# Mutations in a minibinder against a Tepidimonas heavy-metal resistance protein

The target was a heavy-metal resistance protein from Tepidimonas, possibly a single domain of it. Its site was a mostly helical surface where methionines and other nonpolar side chains lay among many arginines.

Target sequence: MTMPTTHDRRLHWRKTMLALALSAGLAPVWAQGMPPRGMPHGPGPMAAAMAPDDARAERMVEHMARELDLQPAQRDQLRALAQAASQDLRALRDEGRTLREERHRLMAAPQLDEAALEALRQRELAHHDKLTARMQRFMIDTAKVLTPEQRQRWAERMQRRGDGPRPHHHRDEHAHPPRR

Starting binder, 68 residues: SSSDLARSFIRFFVSILGGNGDNSPEEKEEAIPLLVRFFSFWLSVLNDDDDDDNEEEIESLVKDIADS

In silico complex, binder last:
């Protein structure tokens, strides 16, 4: 049993597919060819509250409000942040779909266009950087809405499943010195 | 209770990055490792002193949510 395939495949996959997108992920050039999303029609505010994106955002905000004792103004701010993040992340998801479709097309072509494949790889790295940066901006903006006490509670509520402290070796068990 | 807040954040990201459901098995497969890495990093920073067991728990959570 010397082949932990799941762990190794995850590491290799991250190295090859996601790449090390440490490059600058800058302003995306609008998504060319991305079809415009259909707008909700009918009863606007009610449809927005029941739309899948808005419902998930509202549920997350309501959960935070209960766990952290948010004030109504904080709740309204987080709702706006979540809605903006949902729009931006969905656009980035659609861009990712376009990149995946292009990779399929280039790899299936009768002749491999190496220059186009290299350009696509660079676009995939830039997209990953933009996506993870947008995710982090939402987390940071969320934290900025909170008071310091609420932020500490937020960190605690994000940590564990509530099983209580896991049985691990105490610091009294010859805990190693802090890593330099 | 307390772990449920992380689920709410993960569910929010999965609902967006996992696509529309019907046509997104590939989008879901791409989102899972991304979210596992993102939340493992953020939780290890908040914990100050993490280990890799945290990543395994997050991976299980993300997969459960993506499959629901």
């Amino acid at each position: 049993m010397t082949m932990p395939t799941t762990h190794d495949r995850r590491l290799h996959w991250r190295k090859t597919m996601l790449a090390l997108a440490l490059s600058a992920g800058l302003a995306p050039v609008w998504a060319q060819g991305m079809p415009p999303r259909g707008m909700p029609h009918g009863p606007g505010p009610m449809a927005a509250a029941m739309a899948p994106d808005d419902a998930r955002a509202e549920r997350m905000v309501e959960h935070m409000a209960r766990e952290l004792d948010l004030q109504p103004a904080q709740r309204d701010q987080l709702r706006a942040l979540a809605q903006a993040a949902s729009q931006d992340l969905r656009a980035l998801r659609d861009e990712g779909r376009t990149l995946r479709e292009e990779r399929h097309r280039l790899m299936a072509a009768p002749q491999l266009d190496e220059a186009a494949l290299e350009a696509l790889r660079q676009r995939e790295l830039a997209h990953h950087d933009k996506l993870t940066a947008r995710m982090q901006r939402f987390m940071i903006d969320t934290a900025k809405v909170l008071t310091p006490e609420q932020r500490q509670r937020w960190a605690e509520r994000m940590q564990r499943r509530g099983d209580g402290p896991r049985p691990h070796h105490h610091r009294d068990e010859h805990a190693h010195p802090p890593r330099r | 209770s307390s772990s449920d807040l992380a689920r709410s954040f993960i569910r929010f990201f999965v609902s967006i990055l996992g696509g529309n459901g019907d046509n997104s098995p590939e989008e879901k497969e791409e989102a899972i490792p991304l979210l596992v890495r993102f939340f493992s990093f953020w939780l290890s920073v908040l914990n100050d002193d993490d280990d890799d067991d945290n990543e395994e728990e997050i991976e299980s959570l993300v997969k459960d949510i993506a499959d629901s």

All structures and outcomes here were computed by a structure prediction model, and real binding may differ. Each mutant was built on and compared with the template, meaning the best design up to that point.

## 1. Binder positions 12 and 59

Mutating phenylalanine 12 to leucine and glutamate 59 to glutamine made binding far less likely, by the model. Phe12, in the binder's first helix, had rested against target Ala57, Met60, Ala82, Ala85, Ser86 and Phe138, whereas Glu59 had no stable contact. The mutant could not be placed reliably on the target. Loss of the ring was the likelier cause, though the mutations were not separated.

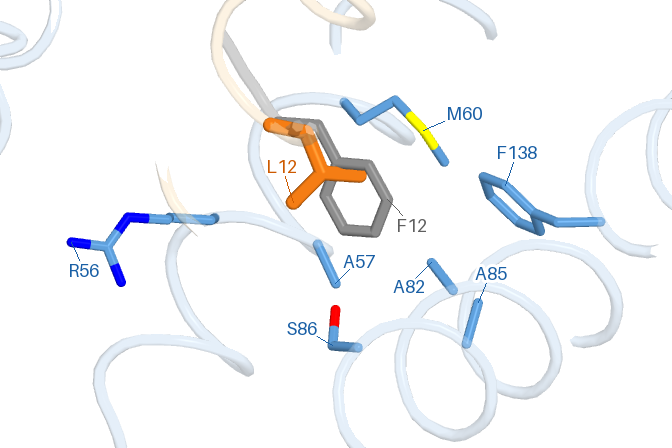
Phenylalanine 12 to leucine near target Met60, Ser86 and Phe138, with the old side chain gray, the new one orange and target residues blue, as in all close-ups. Throughout, dashed lines are the polar contacts of just the one model drawn; the text counts only contacts that most of the models share.

## 2. Binder positions 3 and 20

With serine 3 to tyrosine and asparagine 20 to glycine, the model judged the binder more likely to bind. Both were loop positions. Ser3 had hydrogen-bonded to the backbone of target Arg160 and Arg161, while Tyr3 only grazed Arg161; neither residue at position 20 made a lasting contact. The binder shifted, bringing its Phe9 against target Thr142, but the mutated residues' own contacts did not explain the gain. This mutant became the template.

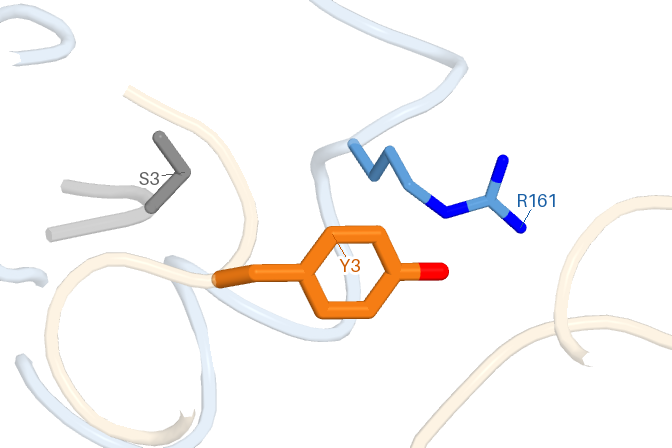
Serine 3 to tyrosine beside target Arg161, with the old binder laid onto the new pose.

## 3. Binder position 15

Serine 15 to glutamate left the modelled likelihood of binding about the same. The first-helix serine had hydrogen-bonded to target Arg56, and the glutamate formed salt bridges with Arg56 and Arg59. The charges matched, but the cost of stripping water from them may have offset the benefit. The template kept Ser15.

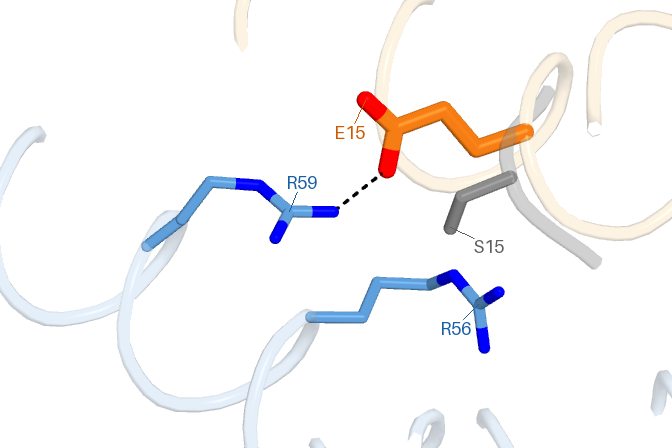
Serine 15 to glutamate, with target Arg56 and Arg59.

## 4. Binder positions 12 and 34

The mutant carrying phenylalanine 12 to histidine and leucine 34 to methionine was much less likely to bind, according to the model, and was dropped. Phe12 had occupied the pocket around target Met60 and Phe138, and Leu34, in the second helix, had lain against target Leu131 and Met135. No dependable binding arrangement emerged. A smaller, polar ring plausibly suited that largely nonpolar pocket poorly, although Met34 may have contributed.

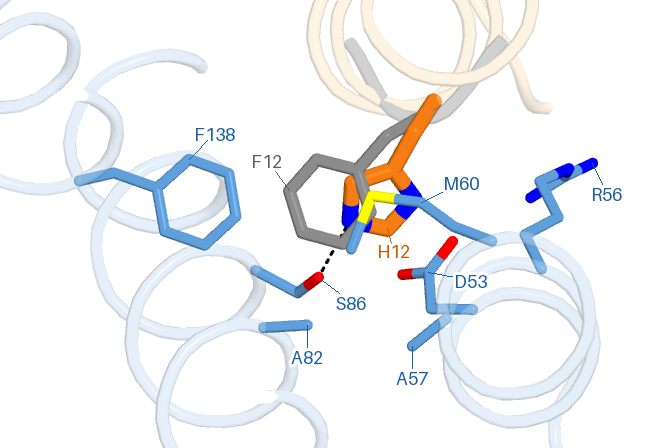
Phenylalanine 12 to histidine, with target Arg56, Met60, Ala82, Ser86 and Phe138.

## 5. Binder positions 5, 6 and 45

Leucine 5 to methionine, alanine 6 to leucine and valine 45 to glutamine together made predicted binding more likely. In a shifted pose, Met5 kept the leucine's contacts with target Met64, Trp154 and Met158 and also reached Glu67 and Arg157. Leu6, like the alanine, touched target Met158, and both new residues formed backbone hydrogen bonds with Arg157. Position 45 stayed clear of the target. Larger reach at the start of the first helix probably helped, but no mutation could be credited alone. All three entered the template.

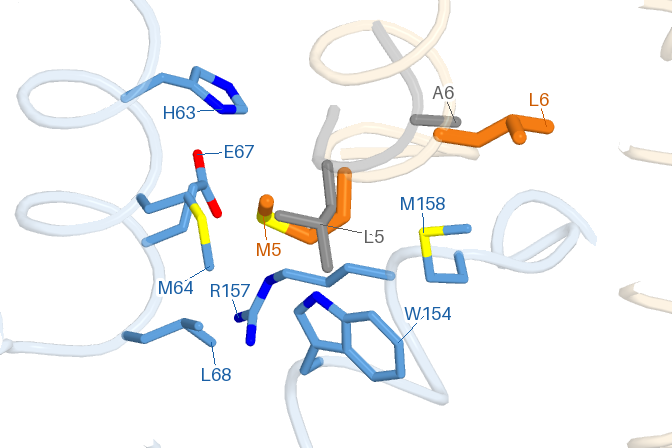
Leucine 5 to methionine and alanine 6 to leucine, with target Met64, Glu67, Trp154, Arg157 and Met158.

## 6. Binder positions 11 and 12

By the model, arginine 11 to isoleucine with phenylalanine 12 to leucine was less likely to bind. Arg11 had merely brushed target Arg59, whereas Ile11 lay against Arg59 and His63. Leu12 retained target Arg56, Met60 and Phe138 but lost Ala82, Ala85 and Ser86, suggesting that it underfilled the pocket. The binder moved, and its Tyr3 left target Gln159 and Arg160. Neither mutation was kept.

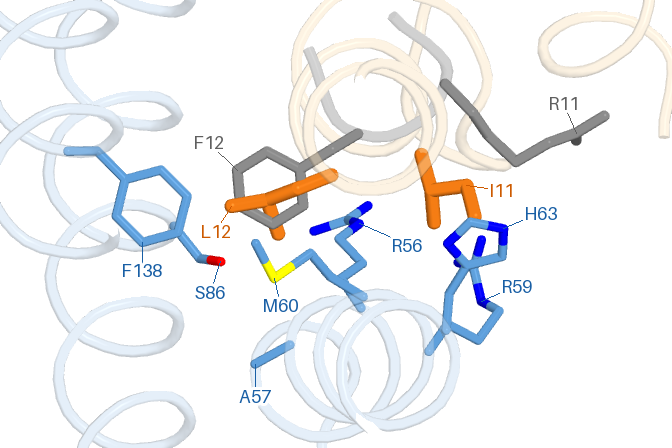
Arginine 11 to isoleucine and phenylalanine 12 to leucine, with target Arg59, Met60, His63, Ser86 and Phe138.

## 7. Binder positions 3, 6 and 42

Combining tyrosine 3 to serine, leucine 6 to alanine and tryptophan 42 to phenylalanine lowered the predicted chance of binding. Ser3 touched target Arg157 in place of Gln159 and Arg160, and Ala6 lost the leucine's backbone bond to Arg157 and contact with Met158. In the second helix, Phe42 still met target Met139 and Trp154, but not Met158. The smaller side chains apparently loosened the hold around target Met158, and the template stood.

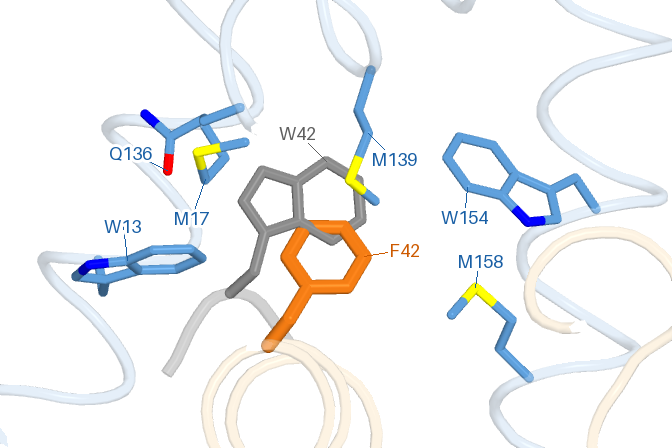
Tryptophan 42 to phenylalanine, with target Met139, Trp154 and Met158.

## 8. Binder position 42

On its own, tryptophan 42 to phenylalanine was about as likely to bind as the template, by the model. The smaller ring stayed against target Met139 and Met158 while giving up Trp154. Either aromatic residue seemed adequate, which pointed to positions 3 and 6 as the source of the previous loss. Trp42 was retained.

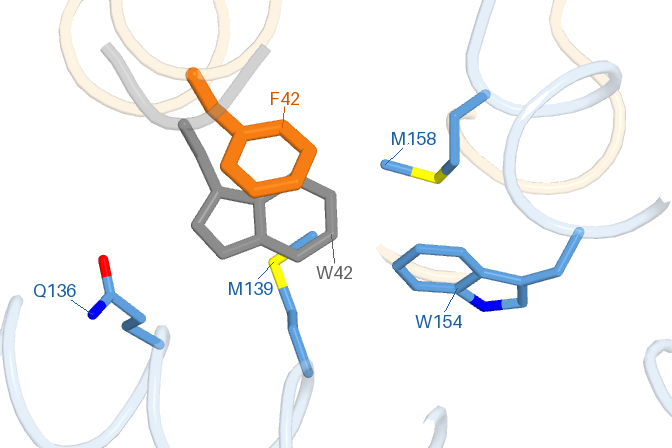
Tryptophan 42 to phenylalanine beside target Gln136, Met139, Trp154 and Met158.

## 9. Binder positions 11 and 42

Arginine 11 to aspartate and tryptophan 42 to serine gave a mutant that the model found less likely to bind. Asp11 turned a glancing contact with target Arg59 into a salt bridge. Ser42, however, lost target Met139, Trp154 and Met158 and only skimmed Leu20 as the binder shifted. The lost nonpolar packing probably outweighed the new charge pair, and both mutations were discarded.

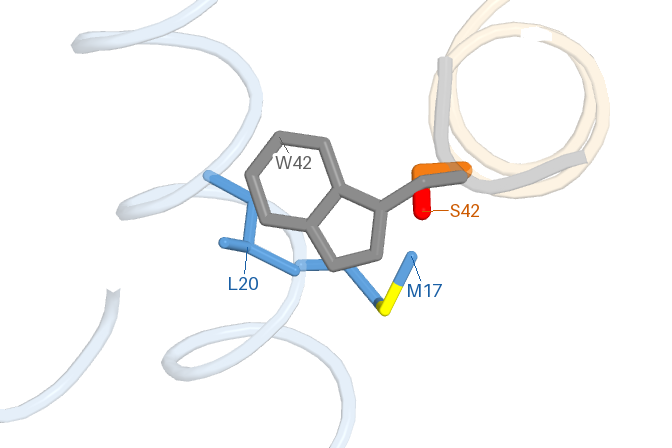
Tryptophan 42 to serine near target Met17 and Leu20, with the old binder laid onto the new pose.

## 10. Binder position 3

Binding became less likely in the model with tyrosine 3 to serine alone. In this template, Tyr3 lay against target Gln159 and Arg160 and bonded to the Gln159 backbone, whereas Ser3 held no stable contact. The pose changed, and binder Asp4 and Met5 lost their backbone bonds to target Arg157. The ring therefore appeared to steady this end of the binder, and Tyr3 stayed.

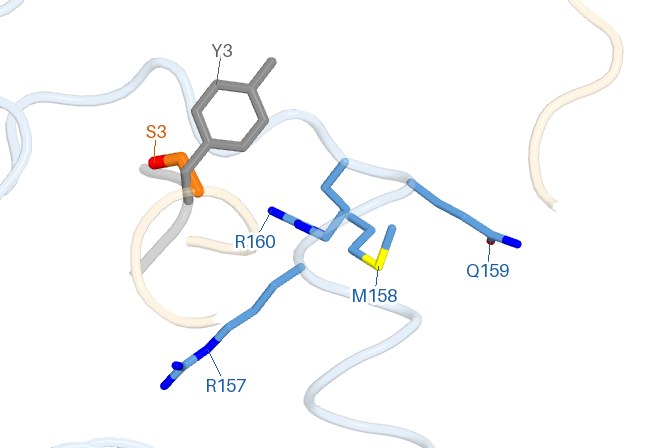
Tyrosine 3 to serine, with target Arg157, Met158, Gln159 and Arg160.

## 11. Binder positions 13 and 57

Phenylalanine 13 to methionine with glutamate 57 to leucine made little difference to the predicted likelihood of binding. Phe13, in the first helix, had touched target Leu89, Met135, Phe138 and Met139, of which Met13 kept only Met135. Leu57, in the third helix, lost the glutamate's salt bridge to target Arg160. Small gains elsewhere, such as binder Leu46 against target Ala155, may have compensated. The template was unchanged.

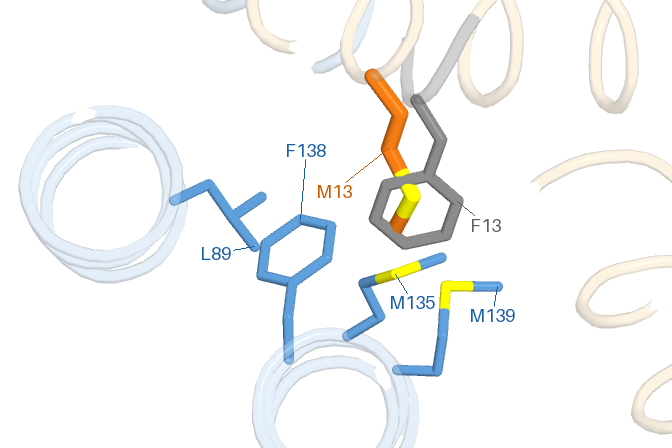
Phenylalanine 13 to methionine, with target Leu89, Met135, Phe138 and Met139.

## 12. Binder position 41

The model rated phenylalanine 41 to methionine about as likely to bind as the template. Neither side chain at this second-helix position engaged the target consistently, in keeping with a neutral exchange of nonpolar groups. The mutation was not adopted.

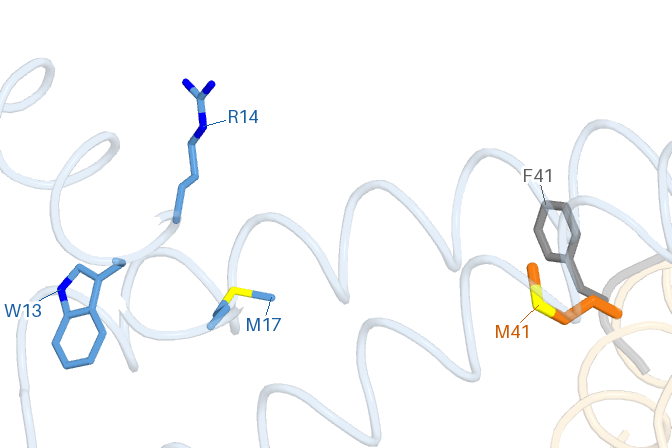
Phenylalanine 41 to methionine, with target Trp13, Arg14 and Met17.

## 13. Binder positions 8, 38 and 48

Serine 8 to leucine, phenylalanine 38 to glycine and aspartate 48 to arginine made the binder less likely to bind, by the model. Leu8 added target His63 and Met64 to the serine's contact with Met60, and loop position 48 went from grazing target His7 to no stable contact. Gly38 lost the ring's packing against target Met135, Gln136 and Met139, and the binder shifted. Glycine also tends to destabilize helices, making it the leading suspect. None was carried forward.

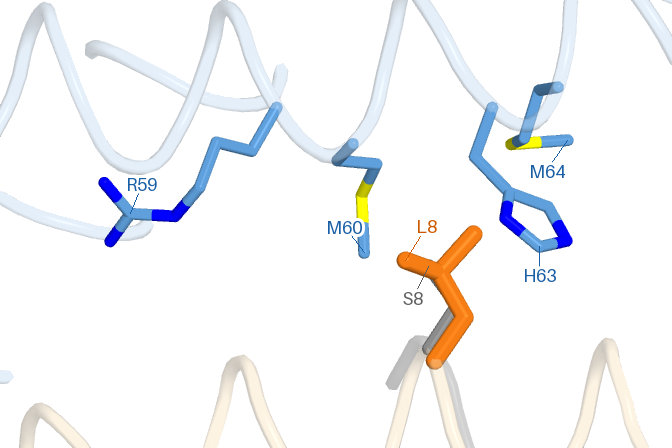
Serine 8 to leucine, with target Arg59, Met60, His63 and Met64.

## 14. Binder position 9

After phenylalanine 9 to methionine, the computed chance of binding was essentially unchanged. Met9 preserved contacts with target Met60, Met139, Trp154 and Met158 but not Phe138 or Thr142. A flexible nonpolar chain seemed able to stand in for the ring in this methionine-rich patch. The template kept Phe9.

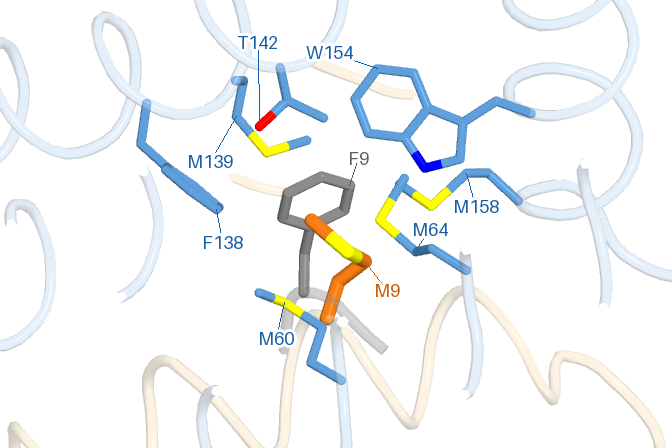
Phenylalanine 9 to methionine, with target Met60, Phe138, Met139, Thr142, Trp154 and Met158.

## 15. Binder positions 27, 38 and 39

Glutamate 27 to tyrosine, phenylalanine 38 to tyrosine and phenylalanine 39 to methionine, all in the second helix, left the mutant far less likely to bind in the model. Tyr27 traded salt bridges with target Arg97 and Arg100 for a hydrogen bond to His127. Tyr38 hydrogen-bonded to target Gln136 but left Met135 and Met139, while Met39 only brushed target Met139 and Met158, where the phenylalanine had packed. The binder shifted, and the new hydrogen bonds apparently could not replace the lost charge pairing and packing. The template stood.

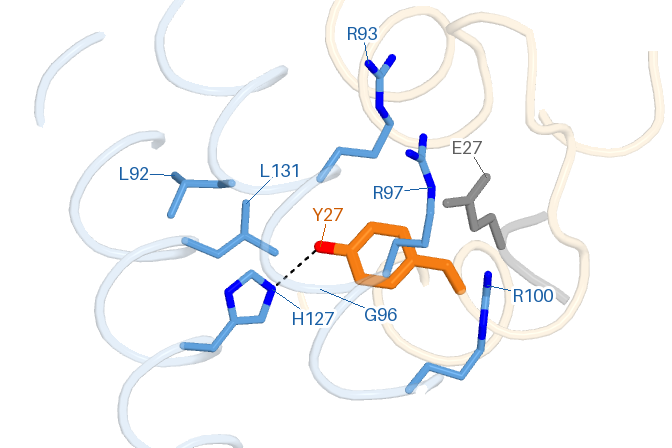
Glutamate 27 to tyrosine, with target Arg93, Arg97, Arg100 and His127.

## 16. Binder position 41

Phenylalanine 41 to arginine raised the modelled likelihood of binding. Phe41 had no stable target contact and Arg41 only grazed target Gln136, so direct contact did not explain the gain. Elsewhere, binder Asp4 formed a salt bridge with target Arg157, and binder Met5 and Phe9 reached target His63 and Met64, respectively. Since methionine here had been neutral, a polar or charged residue may have better suited the edge of the interface. Arg41 was kept.

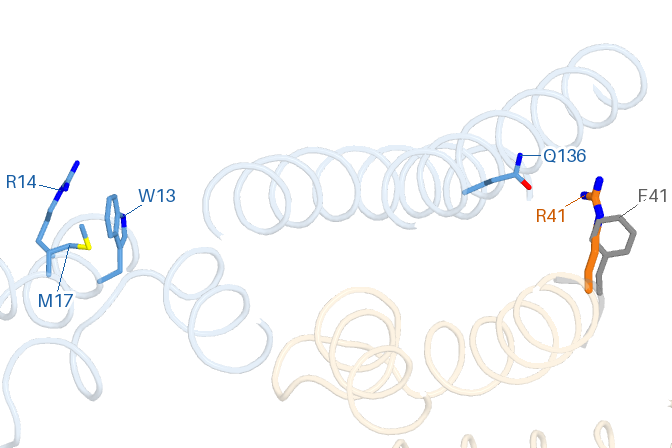
Phenylalanine 41 to arginine, with target Trp13, Arg14, Met17 and Gln136.

## The final design

Mutant 16 was the best overall. It carried Tyr3, Met5, Leu6, Gly20, Arg41 and Gln45, had a confidently predicted interface, and was far more likely to bind than the starting design, by the model.

Final sequence: SSYDMLRSFIRFFVSILGGGGDNSPEEKEEAIPLLVRFFSRWLSQLNDDDDDDNEEEIESLVKDIADS

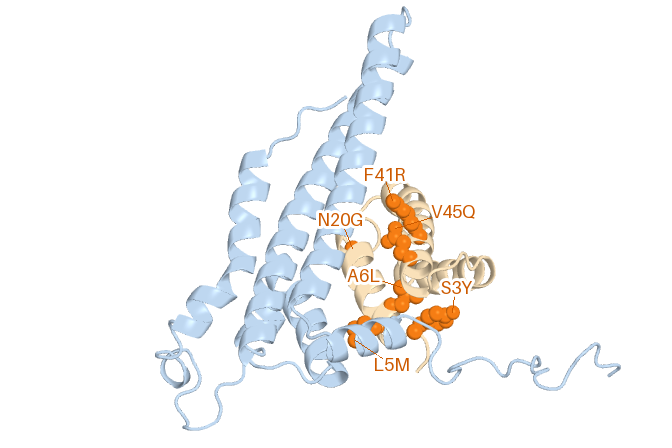
The whole final complex, with the target pale blue, the binder pale orange and side chains that differ from the start as orange spheres.

## What the predictions favored for this target

The predictions favored a broad nonpolar face on the binder's first two helices. Binder Phe12 filled the pocket between target Met60, Ala82, Ala85, Ser86 and Phe138, and Phe38 covered target Met135 and Met139. Every mutant that replaced either fared worse, though always with other mutations present. Binder position 42 accepted tryptophan or phenylalanine against target Met139, and positions 9 and 13 tolerated methionine.

Near the binder's N-terminus, the model preferred tyrosine to serine at position 3, against target Gln159 and Arg160. Met5 and Leu6, beside target Met158, arrived together in a favorable mutant. At the rim, binder Glu26, Glu27 and Glu30 paired with target Arg100, and Glu27 also with Arg97, while arginine was preferred at binder position 41.

The predictions argued against shrinking the aromatic residues at binder positions 3, 12 and 38, placing a small polar residue at 42, and, less certainly, removing the charge at 27. Added salt bridges to target Arg56 or Arg59 brought no predicted gain and appeared to be no substitute for nonpolar packing.